Q: Two sequences to start with. The target is a MarR family transcriptional regulator, perhaps only one domain of it: MSIILKRIYEEPPRLGGHRILIDRVWPRGISKEDADLEEWMKDITPSPSLRKWFNHDPEKFEKFKQAYKDELHQNEEKQKKLRELKEMAENERVVLLYGAKDEKHNHAVVLKEVLDDM
The binder is a nanobody, the starting parent sequence: EVQLVESGGGLVQTGGSLRLSCTASGSILSFFLMGWYRQVPGTQYELVAGIYVSGITIYEDSVKGRFTISRDNAKNTLYLQMNSLKPEDTGMYYCAGEYPSSDDSSWGQGTQVTVSS

The two are predicted to dock like this:
């Protein structure tokens, strides 16, 4: 099926599918009722050390991508979550929700790239 | 659990060099990421340099070009070569490794680096 990215602060109509939040920290100003998540998947997110180092810096994005891909391929919990997301996507849309303002230089872009190559 | 012990800290003049070592009680390939962290008084820990099992390295901006992280897998030792040291590099330096499981890490007890004017 398909895996799409949506910024959780945007106001698009909900089109269905598995709604998965891929941020480590809960999005400010959004209730759990409004988020309507199937899962808050913290374990797939970049390590705290990598996230702090990256600090949303576009100039670091290429190295961040390499490092996060290494985490996704080597970390046992991240590998388990990747397989779960692929299985969910077999029958229905998966919506990966994220909060970052930079829609091009964030971890969700990297995660989708990895999932698409699987 | 793999034990980590740092060494190589000390007092050095501005512009000087130090090489930190971190010796592991087992294989450093047990970690998917190893790194050097520092804490200056009154601050949080910050990642100075990291090396992934794949060989990818990352560096804090303030040390890039001056510090080099490396490892010797046969000796189970992680290194930090610190050149062109500045007073702001002063702090307690810790070696740490993250296991493939999401919640496990090993930390050393730290080695002091002091850079005088």
């Amino acid at each position: 099926m398909s895996i799409i990215l949506k910024r959780i602060y945007e106001e698009p109509p909900r089109l269905g599918g598995h709604r998965i939040l891929i941020d480590r920290v809960w999005p400010r100003g959004i209730s759990k009722e409004d988020a309507d998540l199937e899962e808050w998947m913290k374990d797939i997110t970049p390590s705290p050390s990598l996230r702090k180092w990256f600090n949303h810096d576009p100039e670091k994005f290429e190295k961040f991508k390499q490092a996060y891909k290494d985490e996704l391929h080597q970390n046992e919990e991240k590998q388990k979550k990747l397989r779960e997301l692929k299985e969910m996507a077999e029958n229905e849309r998966v919506v990966l929700l994220y909060g970052a303002k930079d829609e091009k230089h964030n971890h969700a872009v990297v995660l989708k790239e990895v999932l698409d190559d699987m | 659990e793999v034990q980590l012990v740092e060494s190589g800290g000390g007092l050095v003049q501005t512009g000087g060099s130090l090489r930190l070592s971190c010796t592991a009680s087992g294989s450093i390939l047990s970690f998917f990421l190893m790194g050097w962290y520092r804490q200056v008084p009154g601050t949080q820990y910050e990642l100075v340099a990291g090396i992934y099992v794949s060989g990818i390295t990352i560096y804090e901006d303030s040390v890039k070009g001056r510090f080099t992280i490396s490892r010797d897998n046969a000796k189970n030792t992680l290194y930090l070569q610190m050149n062109s040291l500045k007073p702001e590099d002063t702090g307690m330096y810790y070696c740490a490794g993250e296991y493939p499981s999401s919640d496990d890490s090993s930390w050393g007890q730290g080695t002091q680096v002091t850079v005088s004017s």
Where do they meet?

A: On a largely helical face of the target, rich in acidic residues (Asp43, Asp70, Glu71, Glu76, Glu77) with lysines and Trp53 nearby. Binder numbers simply count along the chain. In CDR1, Phe32 rests against target Glu71. In CDR2, Tyr52 lies over Ala67, Asp70 and Glu71, and Ser54 hydrogen-bonds to Asp70. In CDR3, Pro100 meets Asn75 and Glu76. The structures are models, and every effect on binding given here comes from a computed judgement of the interface, not from an experiment.

Q: Round one pairs two CDR2 mutations, Tyr52Leu and Ser54Thr. Tyr52 also hydrogen-bonds to target Glu71, and Ser54 to Asp70. Is the variant likely to gain or lose affinity?

A: Likely to lose affinity, by the prediction, so the parent sequence stays. The variant's pose is too uncertain to read new contacts. One plausible reason is that leucine has neither the aromatic ring nor the hydroxyl of Tyr52, though Ser54Thr may contribute.

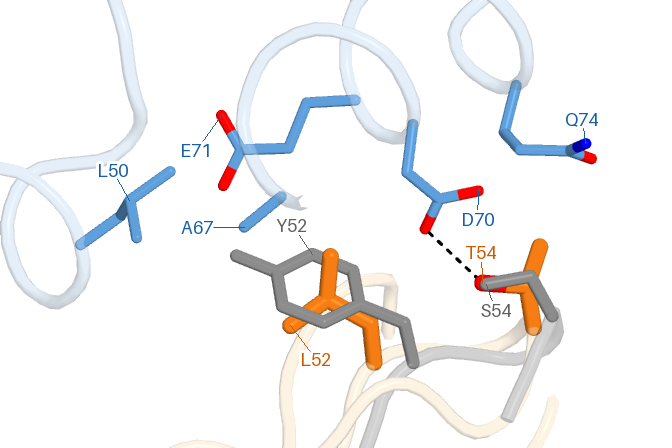
Close-up of Tyr52Leu and Ser54Thr, old side chains gray and new ones orange, near target residues Ala67, Asp70 and Glu71 in blue. These views use one predicted model apiece and draw its polar contacts as dashes; some don't hold up in repeat predictions, and the text doesn't count them.

Q: Round two has four mutations in or beside CDR2: Tyr52Arg, Ser54Tyr, Thr57Asn and Tyr59Ser. Thr57 and Tyr59 use their backbones to hydrogen-bond to target Lys63 and Trp53. Keep or toss, binding-wise?

A: Toss; predicted binding worsens by a large margin. The model can't place this variant reliably either. Arginine's positive charge should suit Asp70 and Glu71, so charge at position 52 doesn't explain the loss, and four simultaneous changes hide the cause.

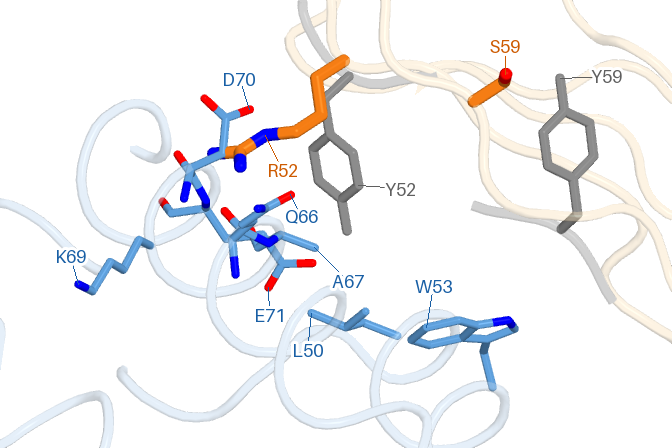
Tyr52Arg and Tyr59Ser, laid onto the earlier design's pose, near target residues Trp53, Asp70 and Glu71.

Q: Round three combines Tyr52Asp in CDR2 with Pro100Thr in CDR3. Pro100 sits against target Glu76 and forms backbone hydrogen bonds with Asn75 and Glu76. I need a binder at least as good as the parent sequence. Does this clear the bar?

A: No, it is predicted to fall far short. No dependable new contacts can be described. Asp52 would bring a negative charge towards Asp70 and Glu71, which probably repel it, but the part played by Pro100Thr is unknown.

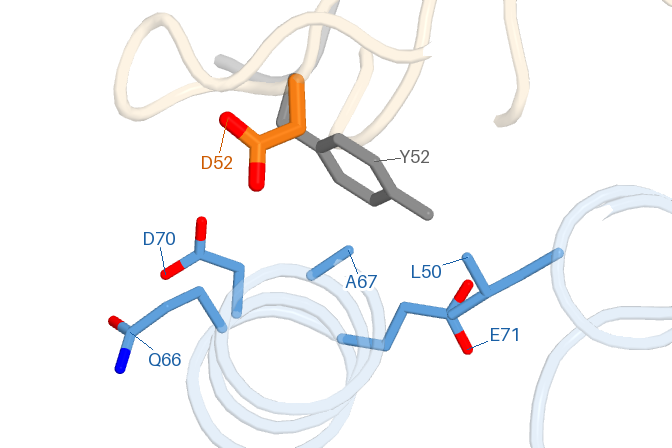
Close-up of Tyr52Asp near target residues Ala67, Asp70 and Glu71.

Q: Round four is a single CDR2 mutation, Ile56Val. Ile56 lies against target Gln66 and Asp70. Good or bad for binding?

A: Good, according to the prediction, and Ile56Val is carried forward. Val56 keeps Gln66 but lets go of Asp70. Elsewhere, Phe32 now reaches Gln74 and Asn75, while Tyr37 loses its hydrogen bond to Ser49 and Ile58 its contact with Lys63. Valine's smaller size may ease the fit, but this mixture of gains and losses doesn't settle the matter.

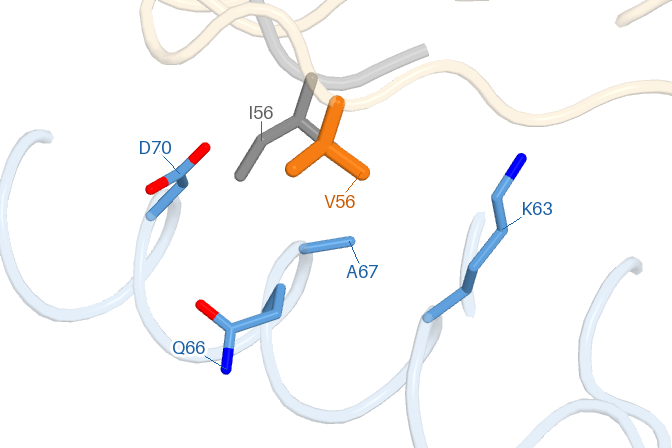
Close-up of Ile56Val near target residues Lys63, Gln66, Ala67 and Asp70.

Q: Round five is Tyr52Phe alone. It keeps the aromatic ring and removes the hydroxyl from a residue that both covers and hydrogen-bonds to target Glu71. Is it likely to gain or lose affinity?

A: Likely to lose affinity, and the predicted drop is large. The parent sequence stays. The modelled pose is unreliable, but as this is the only mutation, the missing hydroxyl is the natural suspect: phenylalanine cannot replace the side-chain hydrogen bond to Glu71.

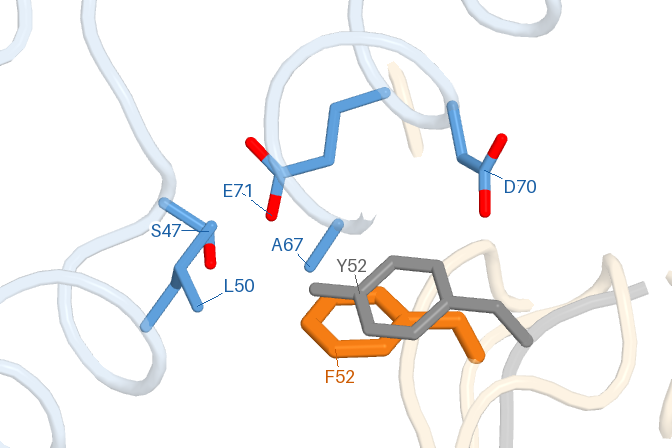
Close-up of Tyr52Phe near target residues Ala67, Asp70 and Glu71.

Q: Round six is Thr57His, also in CDR2. In the current parent sequence, Thr57 only grazes target Lys63. Keep or toss?

A: Either; predicted binding is essentially unaffected, so the parent sequence is left as it is. His57 still only skims Lys63. A side chain with so little contact probably has little to lose.

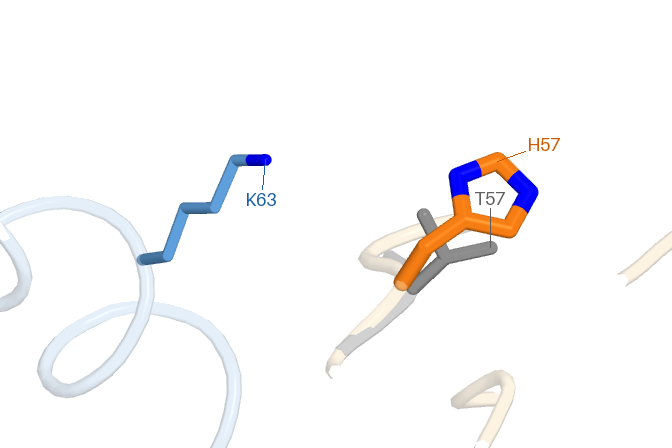
Close-up of Thr57His near target residue Lys63.

Q: Round seven changes CDR3 twice, with Pro100Arg and Asp103Asn. Pro100 has a backbone-to-backbone hydrogen bond with target Glu76, and Asp103 has no steady contact. Is the result at least as good as the parent sequence?

A: Yes, and it is predicted to surpass it by a wide margin, so both mutations are carried forward. Arg100 keeps the bond to Glu76, adds a side-chain hydrogen bond to Gln74 and bonds to Asn75 through its backbone. Asn103 hydrogen-bonds to Asp43 and lies against Glu77. Swapping a negative charge for a neutral or positive one probably suits this acidic surface, but the two contributions can't be separated.

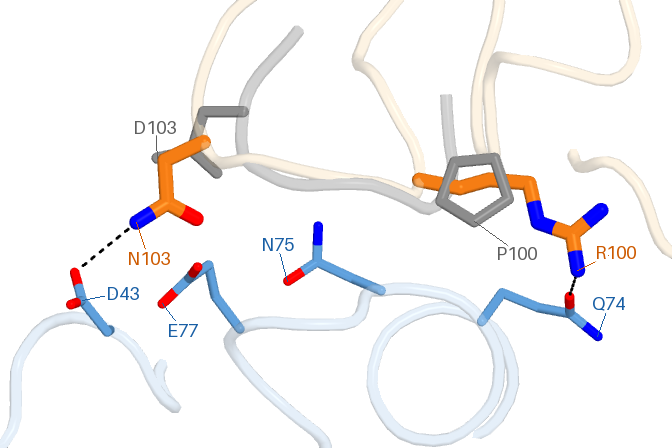
Close-up of Pro100Arg and Asp103Asn near target residues Asp43, Gln74, Asn75 and Glu77.

Q: Round eight spans all three loops: Leu33Arg in CDR1, Thr57Pro and Ile58Pro in CDR2, and Ser101Lys in CDR3. Leu33 brushes target Ser47 and Ser49, Thr57 bonds to Lys63 through its backbone, Ile58 lies against Trp53 and Lys63, and Ser101 lightly meets Glu76. Good or bad for binding?

A: Bad, with a large predicted loss, so the parent sequence holds. The variant has no trustworthy pose. Proline is smaller than isoleucine and may cover Trp53 less well, but any of the four could be responsible.

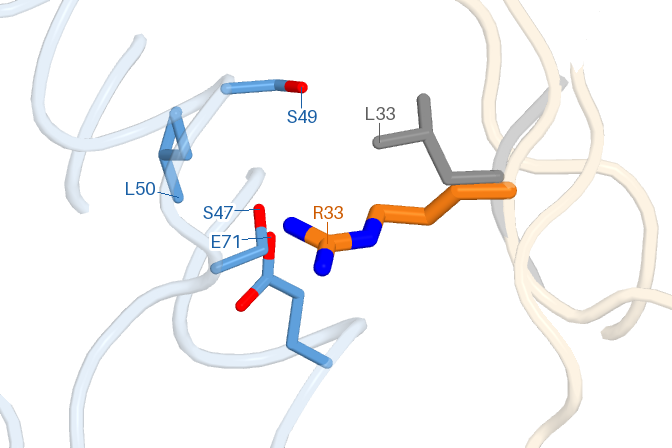
Leu33Arg, laid onto the earlier design's pose, near target residues Ser47, Ser49 and Glu71.

Q: Round nine brings Tyr52Phe and Ser54Gly in CDR2 with Tyr99Val and Asn103Ser in CDR3. Tyr99 gives a backbone hydrogen bond to target Asn75; the other three hold Glu71, Asp70 and Asp43 through side-chain hydrogen bonds. Gain or lose affinity?

A: Likely to lose affinity, again heavily in the prediction. None of the four is adopted, and the new contacts can't be read with confidence. Phe52 lacks the hydroxyl here too, which fits its poor showing alone, though the other changes may add to the harm.

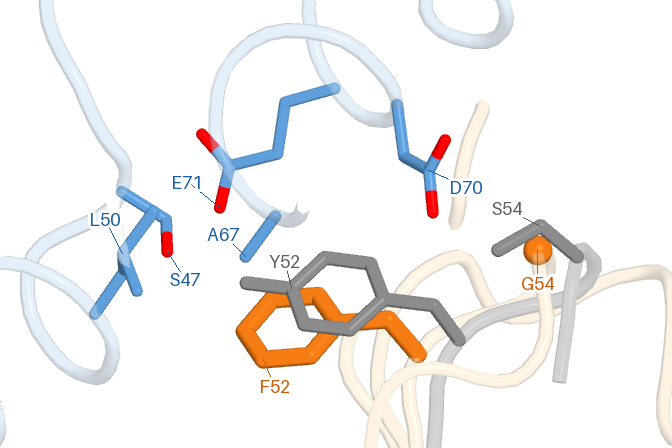
Close-up of Tyr52Phe and Ser54Gly near target residues Ala67, Asp70 and Glu71.

Q: Round ten is Phe32Gly in CDR1 with Glu98Ile in CDR3. Phe32 covers target Glu71 and Asn75, while Glu98 only skims Ser47 and Ser49. Keep or toss?

A: Toss; binding is predicted to worsen, and the parent sequence stays. Gly32 makes only a faint contact with Asp70, and Ile98 still skims Ser47. Tyr99 loses its bond to Asn75, and Asn103 its contact with Glu77. Glycine has no side chain to cover the target, which probably matters, but Glu98Ile isn't cleared.

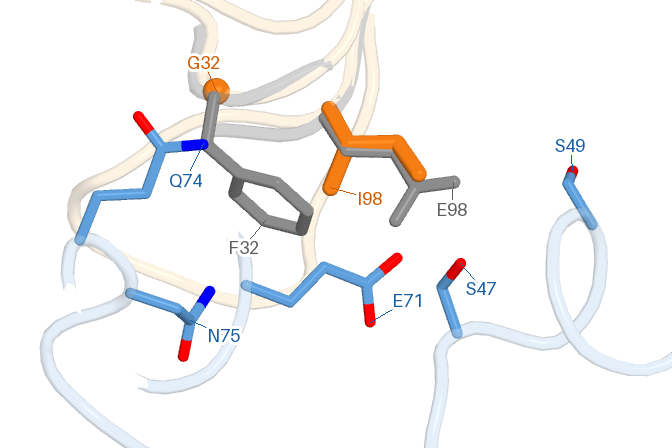
Close-up of Phe32Gly and Glu98Ile near target residues Ser47, Ser49, Glu71 and Asn75.

Q: Round eleven has Phe32Met in CDR1, Val53Gln and Tyr59Met in CDR2, and Arg100Thr in CDR3. Val53 rests against target Gln74, and Tyr59 bonds to Trp53 through its backbone. Does the variant at least equal the parent sequence?

A: Yes, it is predicted to match it, with no real advantage, so the parent sequence is retained. Met32, Gln53 and Met59 keep the earlier contacts. Thr100 keeps only the backbone bond to Glu76, losing those to Gln74 and Asn75. Perhaps Arg100's extra bonds matter less than they appear to, or another change compensates.

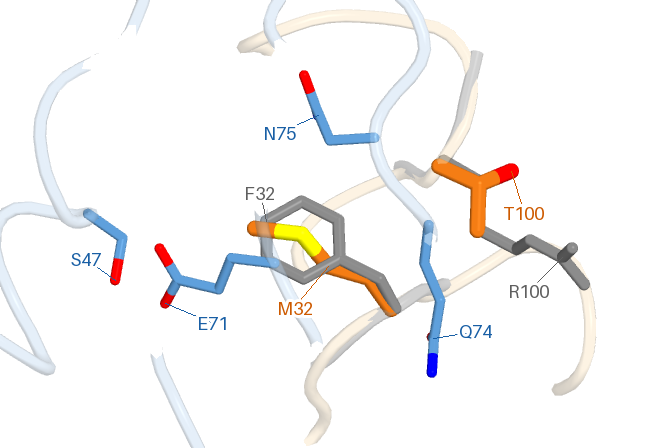
Close-up of Phe32Met and Arg100Thr near target residues Glu71, Gln74 and Asn75.

Q: Round twelve offers Leu33Phe in CDR1, Val53Ile and Tyr59Arg in CDR2, and Tyr99Asp in CDR3. Leu33 grazes target Ser47 and Ser49; the others touch Gln74, Trp53 and Asn75 respectively. Good or bad?

A: Bad, on the predictions, so nothing changes in the parent sequence. Ile53, Arg59 and Asp99 keep their predecessors' contacts, and Phe32 gains one with Gln74. Only Phe33 loses its light touch. That seems a small change, and the contacts don't fully explain the result.

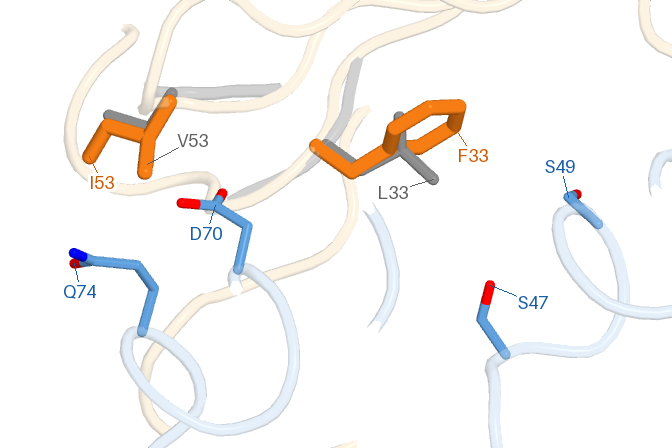
Close-up of Val53Ile and Leu33Phe near target residues Ser47, Ser49, Asp70 and Gln74.

Q: Round thirteen is Leu33Ile alone, at the CDR1 position that grazes target Ser47 and Ser49. Gain or lose affinity?

A: Likely to lose affinity, the models suggest, and leucine stays. Ile33 has no steady contact with the target, although Phe32 again reaches Gln74. The two side chains are equal in size and greasiness, so the difference may lie in their shape.

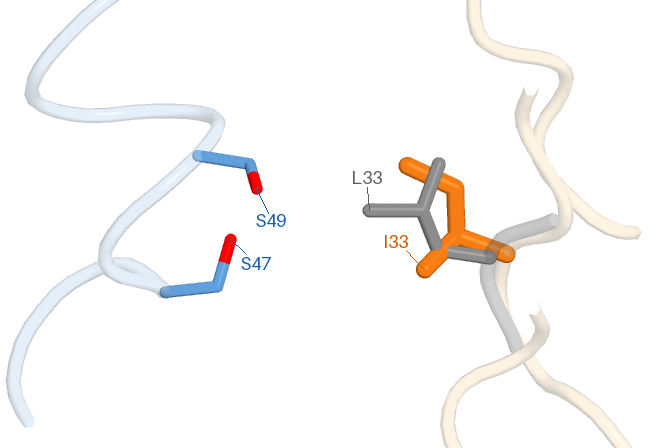
Close-up of Leu33Ile near target residues Ser47 and Ser49.

Q: Round fourteen includes Tyr52Trp, Ser54His and Tyr59Met in CDR2, plus Glu98Leu in CDR3. The old residues hold target Glu71, Asp70 and Trp53, with Glu98 near Ser47 and Ser49. Keep or toss?

A: Toss; the predicted loss is large, and the parent sequence stands. The pose is again too doubtful to interpret. Trp52 is aromatic but bulkier than tyrosine, so an aromatic ring alone may not be enough there. The other three mutations cloud the picture.

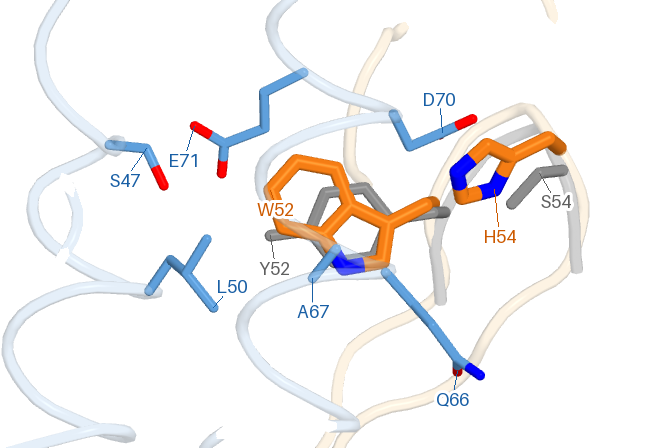
Tyr52Trp and Ser54His, laid onto the earlier design's pose, near target residues Ala67, Asp70 and Glu71.

Q: Round fifteen is one CDR3 mutation, Ser102Tyr. Ser102 hydrogen-bonds to target Asn75 through its backbone. Does the variant clear the parent sequence's bar?

A: No, it is predicted to fall short, so serine remains. Tyr102 has no steady contact with the target. Its much larger side chain may push the backbone away from Asn75.

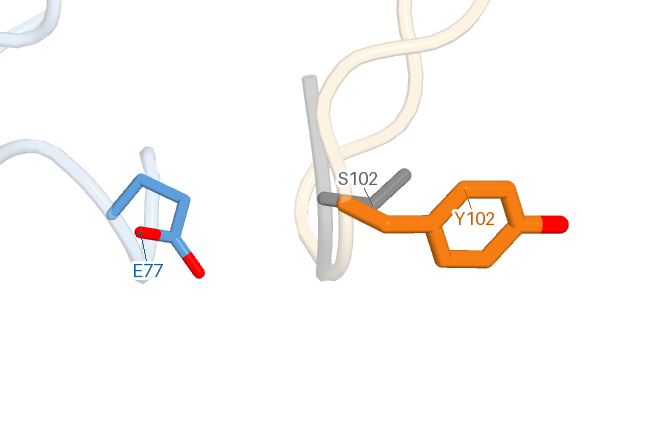
Close-up of Ser102Tyr near target residue Glu77.

Q: Round sixteen changes Phe32Leu in CDR1, Tyr52Met and Tyr59His in CDR2, and Tyr99Asn in CDR3. Phe32 and Tyr52 both cover target Glu71; Tyr59 and Tyr99 bond through their backbones to Trp53 and Asn75. Good or bad for binding?

A: Bad, and by a large predicted margin; the parent sequence is unchanged. The new contacts can't be trusted. Met52 has neither ring nor hydroxyl, the likeliest weakness given Tyr52Phe alone, but the group can't prove it.

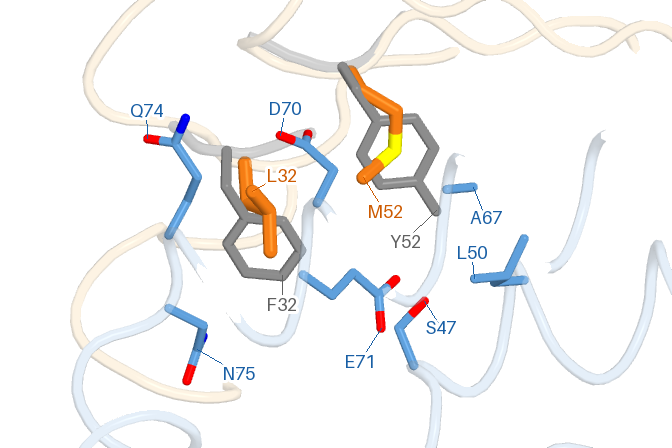
Close-up of Tyr52Met and Phe32Leu near target residues Ala67, Asp70, Glu71 and Asn75.

Q: Round seventeen has Phe32Tyr in CDR1, Ile58Leu in CDR2, and Glu98Leu and Ser101Thr in CDR3. Phe32 covers target Glu71 and Asn75, Ile58 covers Trp53 and Lys63, and Glu98 and Ser101 make only slight contacts. Gain or lose affinity?

A: Likely to gain affinity, by the prediction, and all four are carried forward. Tyr32 and Leu58 keep the earlier contacts, Leu98 still skims Ser47, and Thr101 now rests properly against Glu76. Threonine's slightly larger side chain may help there, but no single mutation can claim the gain.

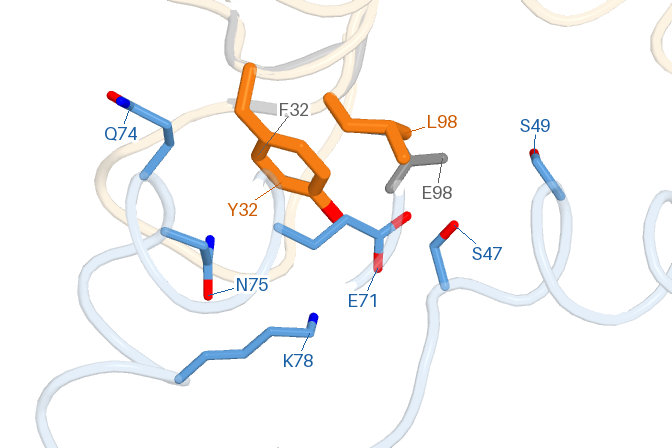
Close-up of Phe32Tyr and Glu98Leu near target residues Ser47, Ser49, Glu71 and Asn75.

Q: Round eighteen has Val56Ser, Leu58Gln and Tyr59Glu in CDR2, with Ser102Thr in CDR3. Val56 lightly touches target Lys63, Gln66 and Ala67, Leu58 covers Trp53 and Lys63, and the other two bond through their backbones to Trp53 and Asn75. Keep or toss?

A: Toss; predicted binding worsens greatly. The model offers no reliable pose. Polar Gln58 probably suits Trp53 less well than greasy leucine, though the blame may be shared.

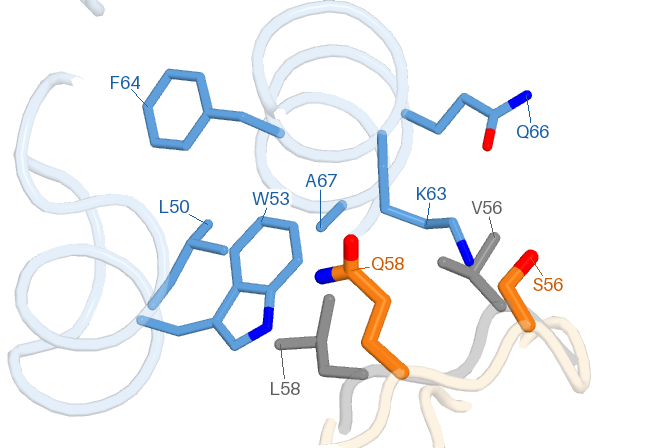
Leu58Gln and Val56Ser, laid onto the earlier design's pose, near target residues Trp53, Lys63, Gln66 and Ala67.

Q: Which design finishes best?

A: The parent sequence from round seventeen, predicted to be far better than the start. It carries Phe32Tyr, Ile56Val, Ile58Leu, Glu98Leu, Pro100Arg, Ser101Thr and Asp103Asn: EVQLVESGGGLVQTGGSLRLSCTASGSILSFYLMGWYRQVPGTQYELVAGIYVSGVTLYEDSVKGRFTISRDNAKNTLYLQMNSLKPEDTGMYYCAGLYRTSNDSSWGQGTQVTVSS

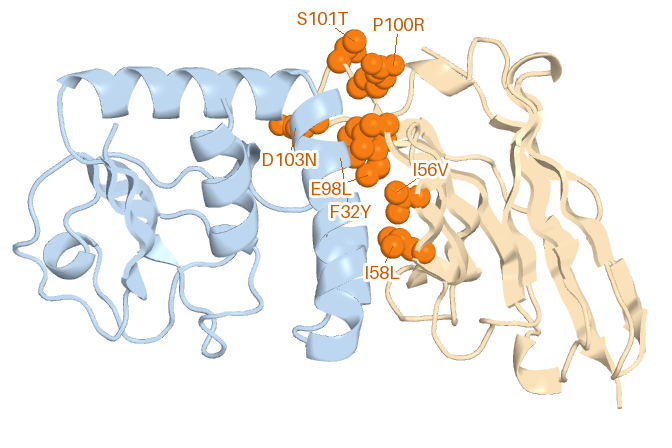
The whole final complex, with the target pale blue, the binder pale orange and the side chains that differ from the start shown as orange spheres.

Q: So what does this target want from a binder?

A: The predictions favor tyrosine at position 52 above all. Every replacement tried there fares worse, and Tyr52Phe alone points to the hydroxyl facing Glu71. Ser54 bonds to Asp70, but its replacements always came with a change at 52, so its own worth is untested.

Around them, the predictions favor a side chain at 32 that can cover Glu71 and Asn75, such as tyrosine, phenylalanine or perhaps methionine; compact valine at 56; and leucine or isoleucine at 58, against Trp53. Leu33 is best left alone, since even isoleucine costs predicted affinity. Position 57 tolerates histidine.

In CDR3, avoid adding negative charge towards the acidic surface. Asn103 with Arg100 looks favorable as a pair, though threonine at 100 held up within one group. Keep Ser102 small, because its backbone bond to Asn75 disappears with tyrosine. Thr101 and Leu98 belong to an improved group, but their separate effects remain unknown.